# Editing a nanobody against MoaD

The surface we are looking at belongs to MoaD, a molybdenum cofactor biosynthesis protein from an unclassified gammaproteobacterium. Our nanobody covered a patch of helices and loops, with a mix of hydrophobic side chains, polar groups and exposed backbone.

Here is the target: MSTVTVWIPPALRGFVDGAHEMKVEASDVSSALAAVGRDHAGFLNRVLAPDGTLRPLVNIYVDEDNIRELQGLETPLADGRSVAIIPAIAGG

And here is the starting nanobody: EVQLVESGGGVVQPGGSLRLSCVASRIIDPILQLAWYRQTPGNQRDWLATIYNDDDTYYADSVKGRFTVSRDNAKNTVYLQMNSLRPEDTALYYCRDILGHYWGQGTLVTVSS

Predicted complex (target, then binder):
Amino acid sequence: MSTVTVWIPPALRGFVDGAHEMKVEASDVSSALAAVGRDHAGFLNRVLAPDGTLRPLVNIYVDEDNIRELQGLETPLADGRSVAIIPAIAGG
Amino acid sequence: EVQLVESGGGVVQPGGSLRLSCVASRIIDPILQLAWYRQTPGNQRDWLATIYNDDDTYYADSVKGRFTVSRDNAKNTVYLQMNSLRPEDTALYYCRDILGHYWGQGTLVTVSS
């Protein structure tokens, strides 16, 4: 299990009590999202589609790499990694 | 990881109803996002319905209006109520949480024509 930093975009901060970032214990991206969502109802509904896939207009980066280019939600996390949630609307 | 067990499958006539259950093994591990799927031989699993931990629900077009997902937190259980069943609903039904990395054995629903 790794300690990682999850960076919260402005559009989602209302679902996490205004936090800009959160440190969580997680072994992969899905467990990092679950750690945030366990304490913040509504967060997962904004990031994950009903079928459990990442919503099309949401990108997630581990450090500088988009998880769509890696192992998706099962991408493993090492200590000190950053997990950045980037909505496509905010990016674009 | 939340461990989930599907149950409630059986044989029903067309137009009948059946309620499936998805039980989490530990009451202290809340279900965050639970989705129901079904699979016929030789095909991929099809997503059917989802309930989030804010109680919002979503349905595939093929089951909207006929299937209802709900939860009972006291039993750590999510249900799939299936009404107006059709022969094409015959399949092996699975539930899966966002944290789940494995599929269970599923529960078989047969709608006999």

Every structure and outcome that follows was predicted by computation, and none was tested at the bench. Numbering runs sequentially along each chain, without an antibody scheme. A script chose the edits, always in the binder, and applied them to the best design so far, which I'll call the current lead.

## 1. Y52K+I98L

Y52K+I98L rendered the binder far less potent in predicted binding. In CDR2, Y52 had rested against target L44, N45 and P50 and hydrogen-bonded to the backbone of L48 and A49, while I98 in CDR3 had touched target L48. The edited binder could not be placed reliably. Losing the aromatic ring was a plausible cause, but the two edits could not be separated.

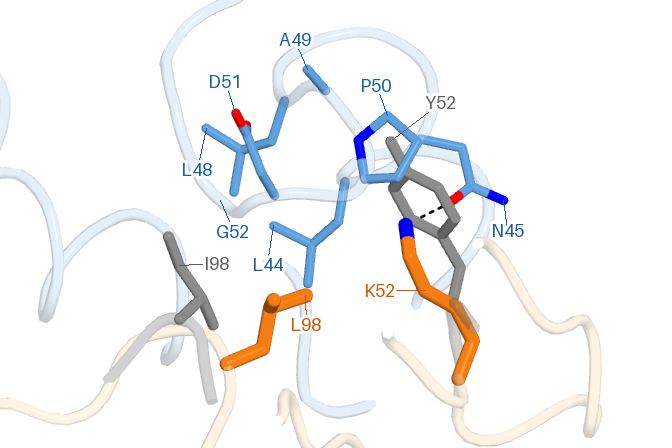
Y52K+I98L near target L44, N45, L48 and P50, with old side chains gray, new ones orange and target residues blue. Each close-up shows one of several predicted models, with close polar atoms joined by dashes; the text follows the consensus of the predictions, so the two can differ.

## 2. T50V

Under T50V, predicted affinity went down sharply. This CDR2 threonine had lain against target P50 and hydrogen-bonded to its backbone, and with valine no convincing complex emerged. Valine has nearly the same shape but no hydroxyl, so we can infer that the hydrogen bond mattered.

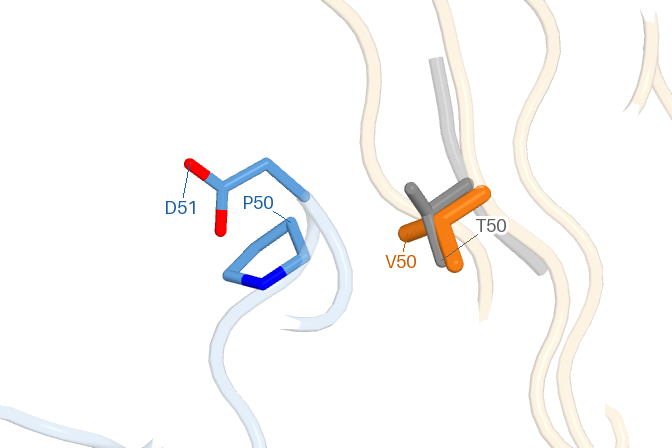
Binder edit T50V beside target P50 and D51.

## 3. Q33I

The computed binding verdict on Q33I was an improvement. The CDR1 glutamine had touched target L48 and hydrogen-bonded to the backbone of A49 and P50. Isoleucine gave up those bonds and settled against both target L44 and L48, while binder W47 lost contact with target D51. Covering the leucines apparently outweighed the losses, and this design became the current lead.

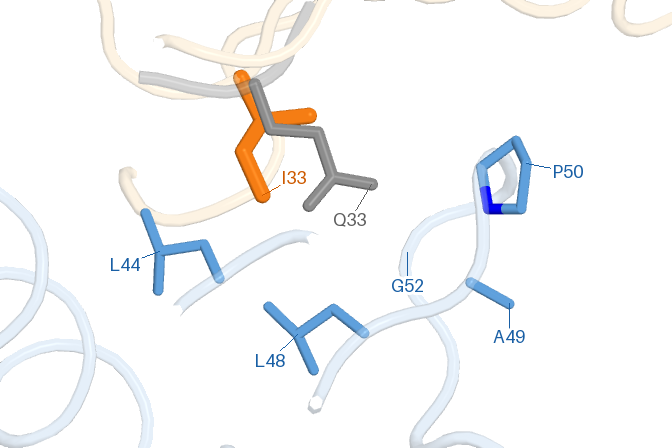
Q33I among target L44, L48, A49 and P50.

## 4. L99A

Relative to the current lead, L99A made a poorer predicted binder. The CDR3 leucine had reached across target S30, A34, L44 and L48, with its backbone hydrogen-bonded to S30. Alanine only grazed S30. Binder Y52 gained a hydrogen bond to target R55, but that seemingly could not repay the lost hydrophobic contact in this setting.

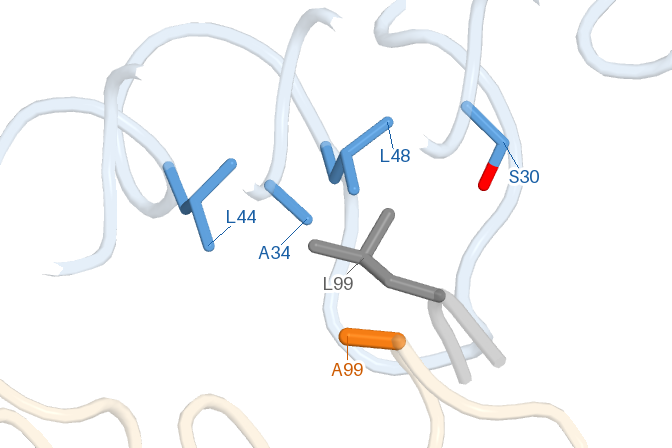
L99A facing target S30, A34, L44 and L48.

## 5. I28K

I28K left the binder about as potent as before in predicted binding. Neither residue at this CDR1 position kept up any contact with the target, which probably explained why the added charge mattered so little. The edit was not carried forward.

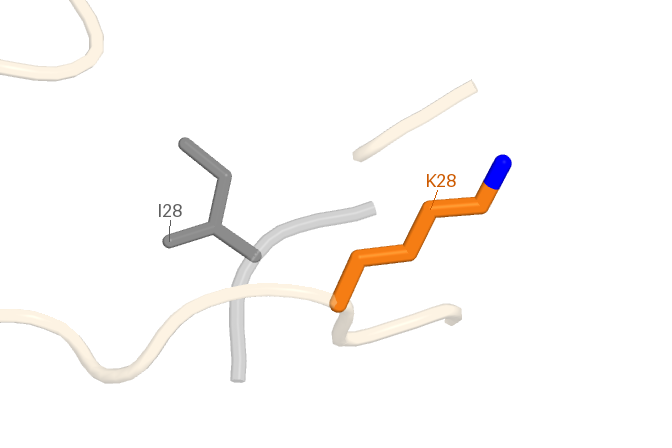
I28K, with no target residue near enough to be drawn.

## 6. A35I

Under A35I, modelled affinity went down. The CDR1 alanine had brushed target P50, and isoleucine brushed D51 and G52 as well. Elsewhere, binder W47, Y52 and I98 gained contacts, while Y58 lost its hydrogen bond to target N45 and L99 came off target L44. The extra bulk may have shifted how the binder sat, though these mixed changes gave no clear explanation.

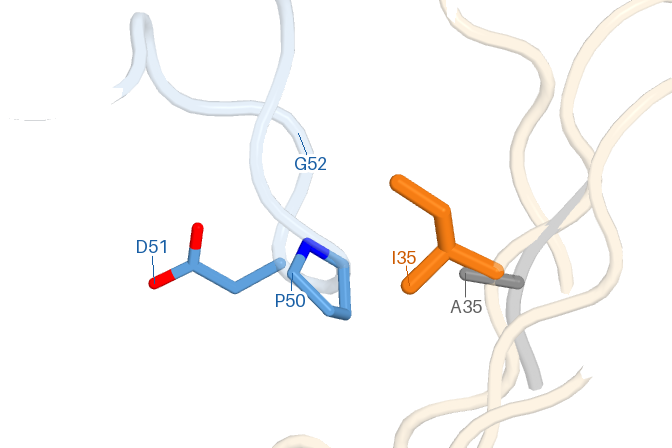
A35I next to target P50, D51 and G52.

## 7. Y52F+L99A

For Y52F+L99A, the verdict was worse predicted binding. Phenylalanine stayed against target L44, N45 and P50 but, lacking the hydroxyl, made no hydrogen bonds to the L48 and A49 backbone. Binder A99 scarcely reached target A34, and I33 lost target L48. Since L99A had already hurt by itself, the cost of removing the hydroxyl remained uncertain.

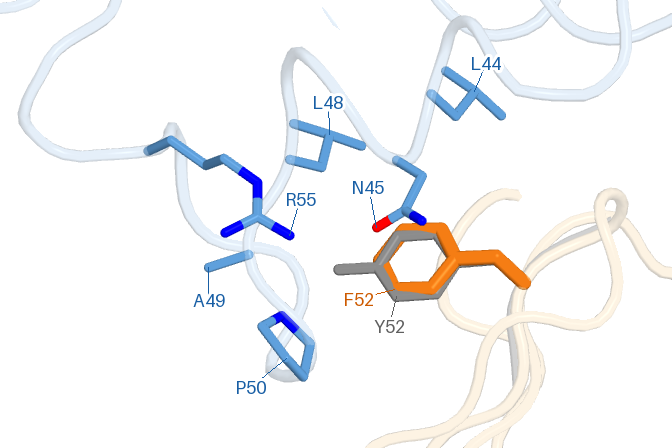
Y52F with target L44, N45, L48, A49 and P50.

## 8. P30R+N53A

Compared with the current lead, P30R+N53A gave a poorer binder in the prediction. In CDR1, proline's packing against target R38 gave way to a hydrogen bond from arginine to that residue's backbone. In CDR2, alanine touched target A41 but lost asparagine's bond to the G37 backbone, and binder D54 lost its bond to target N45. That thinner polar network may have been the cost, although neither edit was tried alone.

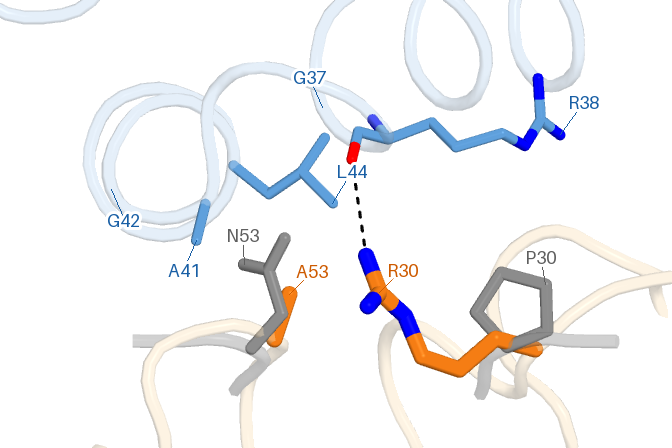
P30R+N53A around target G37, R38, A41 and G42.

## 9. I33N+L99A

I33N+L99A rendered the binder more potent in predicted binding. N33 kept contact with target L44 but not L48, and A99 touched target A34 while retaining the backbone hydrogen bond to S30. Binder L32 came off target A34, R38 and L44. In exchange, framework W47 gained a bond to the target's P50 backbone and contact with D51, and binder N53 met target A41.

Remember that L99A alone had been unfavorable. With alanine at 99, then, asparagine served better than isoleucine at 33, perhaps by letting the binder settle differently. Both edits entered the current lead.

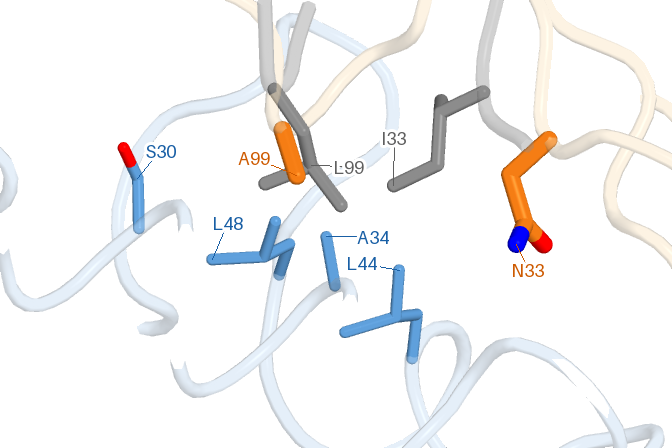
I33N+L99A opposite target S30, A34, L44 and L48.

## 10. P30Y+I31L

Under P30Y+I31L, computed affinity went up. Tyrosine lay against target R38 as proline had, and leucine, like isoleucine, only skimmed it. Binder A99 lost its backbone bond to target S30. An aromatic ring can offer arginine a broad face, but the contacts did not really explain the gain or assign it to either edit. Both were carried into the current lead.

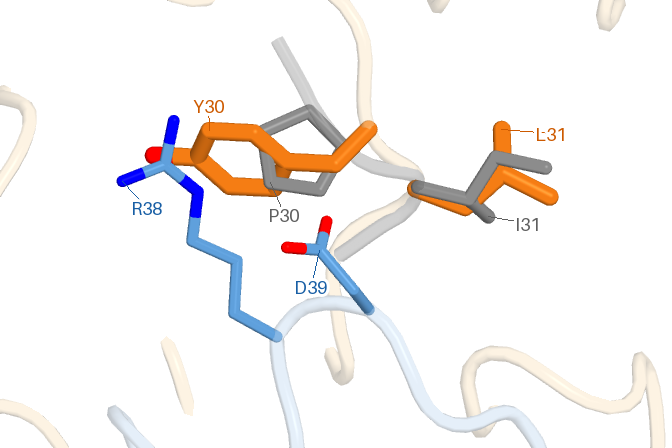
P30Y+I31L beside target R38 and D39.

## 11. N53S+Y58D

The verdict on N53S+Y58D was much worse predicted binding. N53 had touched target A41 and hydrogen-bonded to the backbone of G37 and G42, whereas the shorter serine hardly reached A41 and G42. Aspartate at binder position 58 still met target P50, but binder D54 lost its bond to target N45. Both the lost bonds and the lost ring could have contributed.

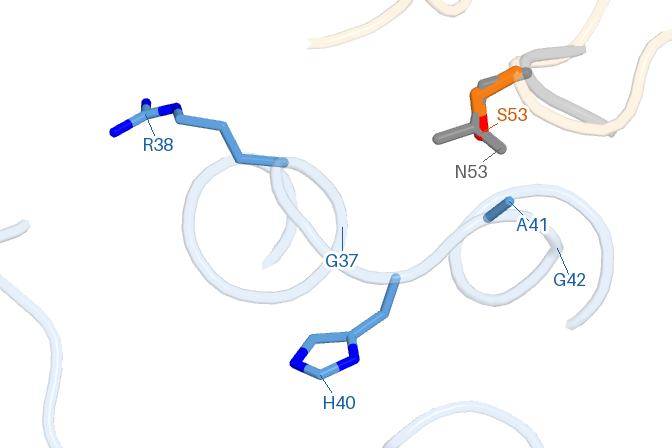
N53S near target G37, A41 and G42.

## 12. Y52S+R96K

Against the current lead, Y52S+R96K made a poorer modelled binder. Serine kept only target N45 from tyrosine's wide footprint, and lysine in CDR3 lost arginine's faint contact with target D51. Binder Y58 picked up a hydrogen bond to N45, while D54 and D56 lost theirs. The missing ring seemed the likelier cause, though the pair did not establish that.

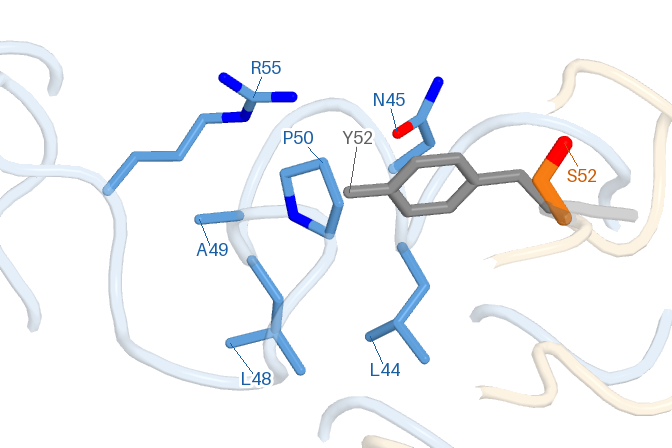
Y52S among target L44, N45, P50 and R55.

## 13. N53L+D54E

N53L+D54E rendered the binder less potent in computed binding. Leucine still touched target A41, but its side chain could not hydrogen-bond to the G37 and G42 backbone. Glutamate kept the bond to target N45 and added one to the G42 backbone, yet lost aspartate's packing against A41 and G42. This stretch of the target appeared to suit the compact polar pair better.

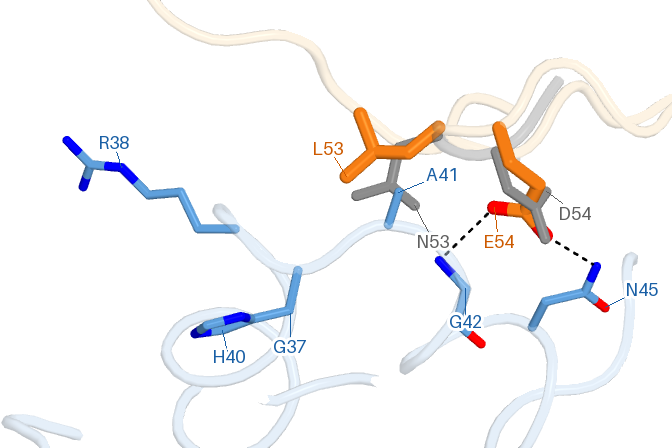
N53L+D54E alongside target G37, A41, G42 and N45.

## 14. D56E

Under D56E, expected affinity held about steady. The CDR2 aspartate had hydrogen-bonded to target N45, which the longer glutamate merely grazed. That bond seemed dispensable, perhaps because binder D54 also engaged N45. The current lead kept its aspartate.

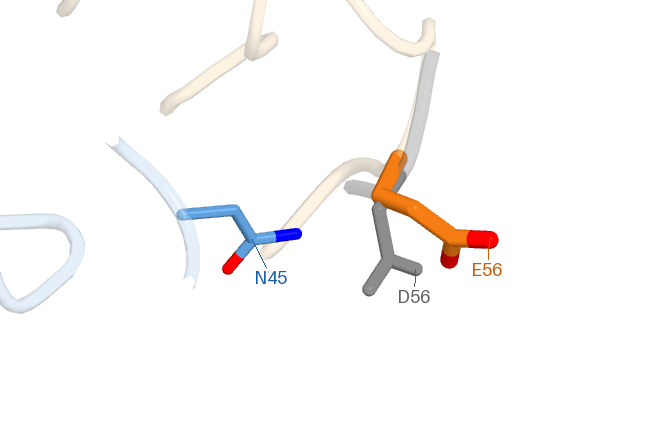
D56E beside target N45.

## 15. Y52M+D54L

For Y52M+D54L, the predicted verdict was far weaker binding. Methionine touched only target N45, and leucine stayed against target A41 and G42 without bonding to N45. Binder N33 lost target L44, and N53 lost its bond to target G37. New contacts from binder Y58 and H101 apparently could not compensate for stripping the ring and polar groups from CDR2.

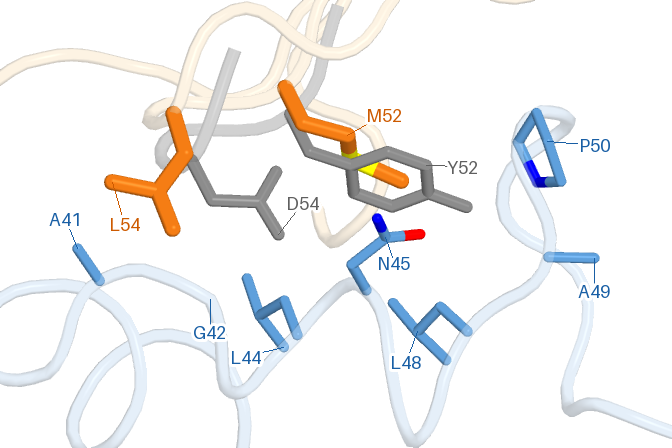
Y52M+D54L with target A41, G42, L44, N45 and P50.

## 16. N33W+Y52V

Relative to the current lead, N33W+Y52V made a far poorer predicted binder. Both original residues had leaned on target L44, and Y52 had also hydrogen-bonded to target L48, A49 and R55. No dependable binding arrangement emerged, so crowding by tryptophan and a gap left by valine remained only possibilities.

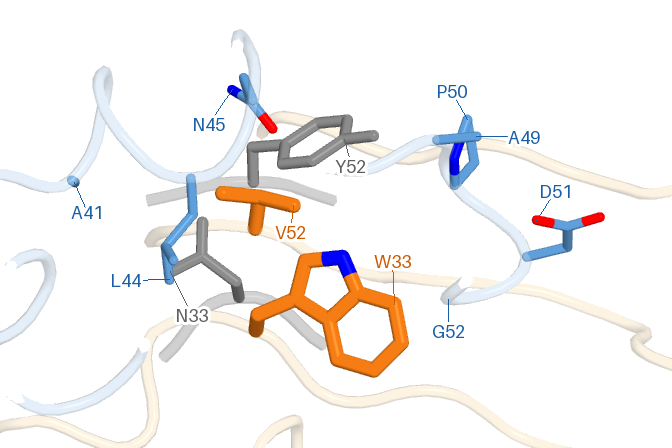
N33W+Y52V near target L44, N45, A49 and P50.

## 17. L31Q+Y58D

L31Q+Y58D rendered the binder much less potent in modelled binding. Glutamine lost leucine's light touch on target R38. Aspartate still met target P50, but binder Y52 lost both P50 and its bond to the A49 backbone, while A99 regained its bond to target S30. Y58D had now appeared in two large setbacks, suggesting that a small charged group suited the proline poorly, although it was never tried alone.

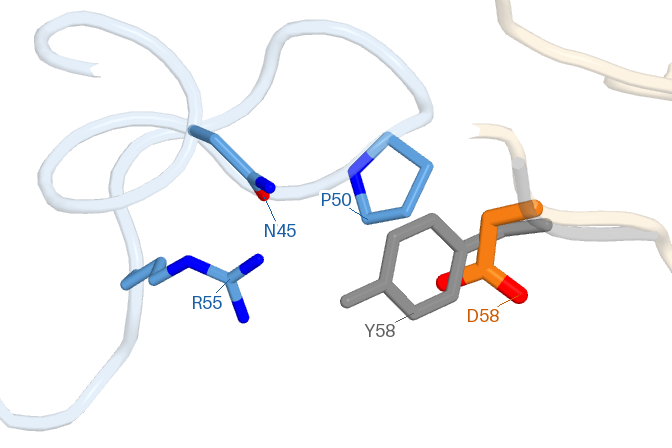
Y58D with target N45, P50 and R55.

## 18. T50Y+A99T

Under T50Y+A99T, predicted affinity fell steeply. Binder T50 had hydrogen-bonded to the target's P50 backbone, and A99 had touched target A34. The new complex was too uncertain for its contacts to be read. Given T50V, losing the small, well-placed threonine was the natural suspect, though A99T may have contributed.

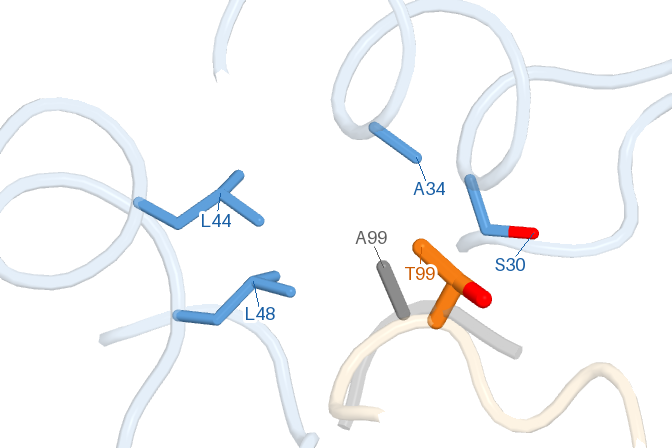
A99T laid onto the earlier design's pose, near target S30, A34, L44 and L48.

## What this target wants from a binder

The best design overall was design 10, which carried P30Y+I31L+Q33N+L99A relative to the start. It was predicted to bind far better than the starting nanobody, with a confidently modelled interface.

Here is its sequence: EVQLVESGGGVVQPGGSLRLSCVASRIIDYLLNLAWYRQTPGNQRDWLATIYNDDDTYYADSVKGRFTVSRDNAKNTVYLQMNSLRPEDTALYYCRDIAGHYWGQGTLVTVSS

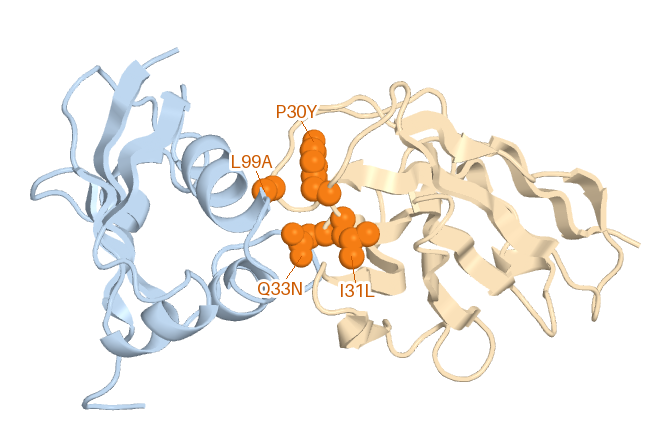
The whole final complex, with the target pale blue, the binder pale orange and side chains that differ from the start as orange spheres.

So what should you take home? The predictions favored a CDR2 that combined aromatic packing with hydrogen bonds to the target's backbone. That meant threonine at binder position 50 and tyrosines at 52 and 58 around target P50, with framework Y37 and W47 engaging the same loop. They also favored the compact polar pair N53 and D54 facing the target from G37 to N45. Of these preferences, only the threonine was isolated by a single edit.

The predicted gains came from CDR1 and CDR3: asparagine at 33 against target L44 together with alanine at 99 against target A34, and tyrosine at 30 with leucine at 31 beside target R38. The predictions argued against valine or tyrosine at binder position 50, isoleucine at 35, and combinations that replaced Y52 or N53 or put aspartate at 58. Finally, they favored judging edits in context, since the alanine at 99 that hurt alone ended up in the best design.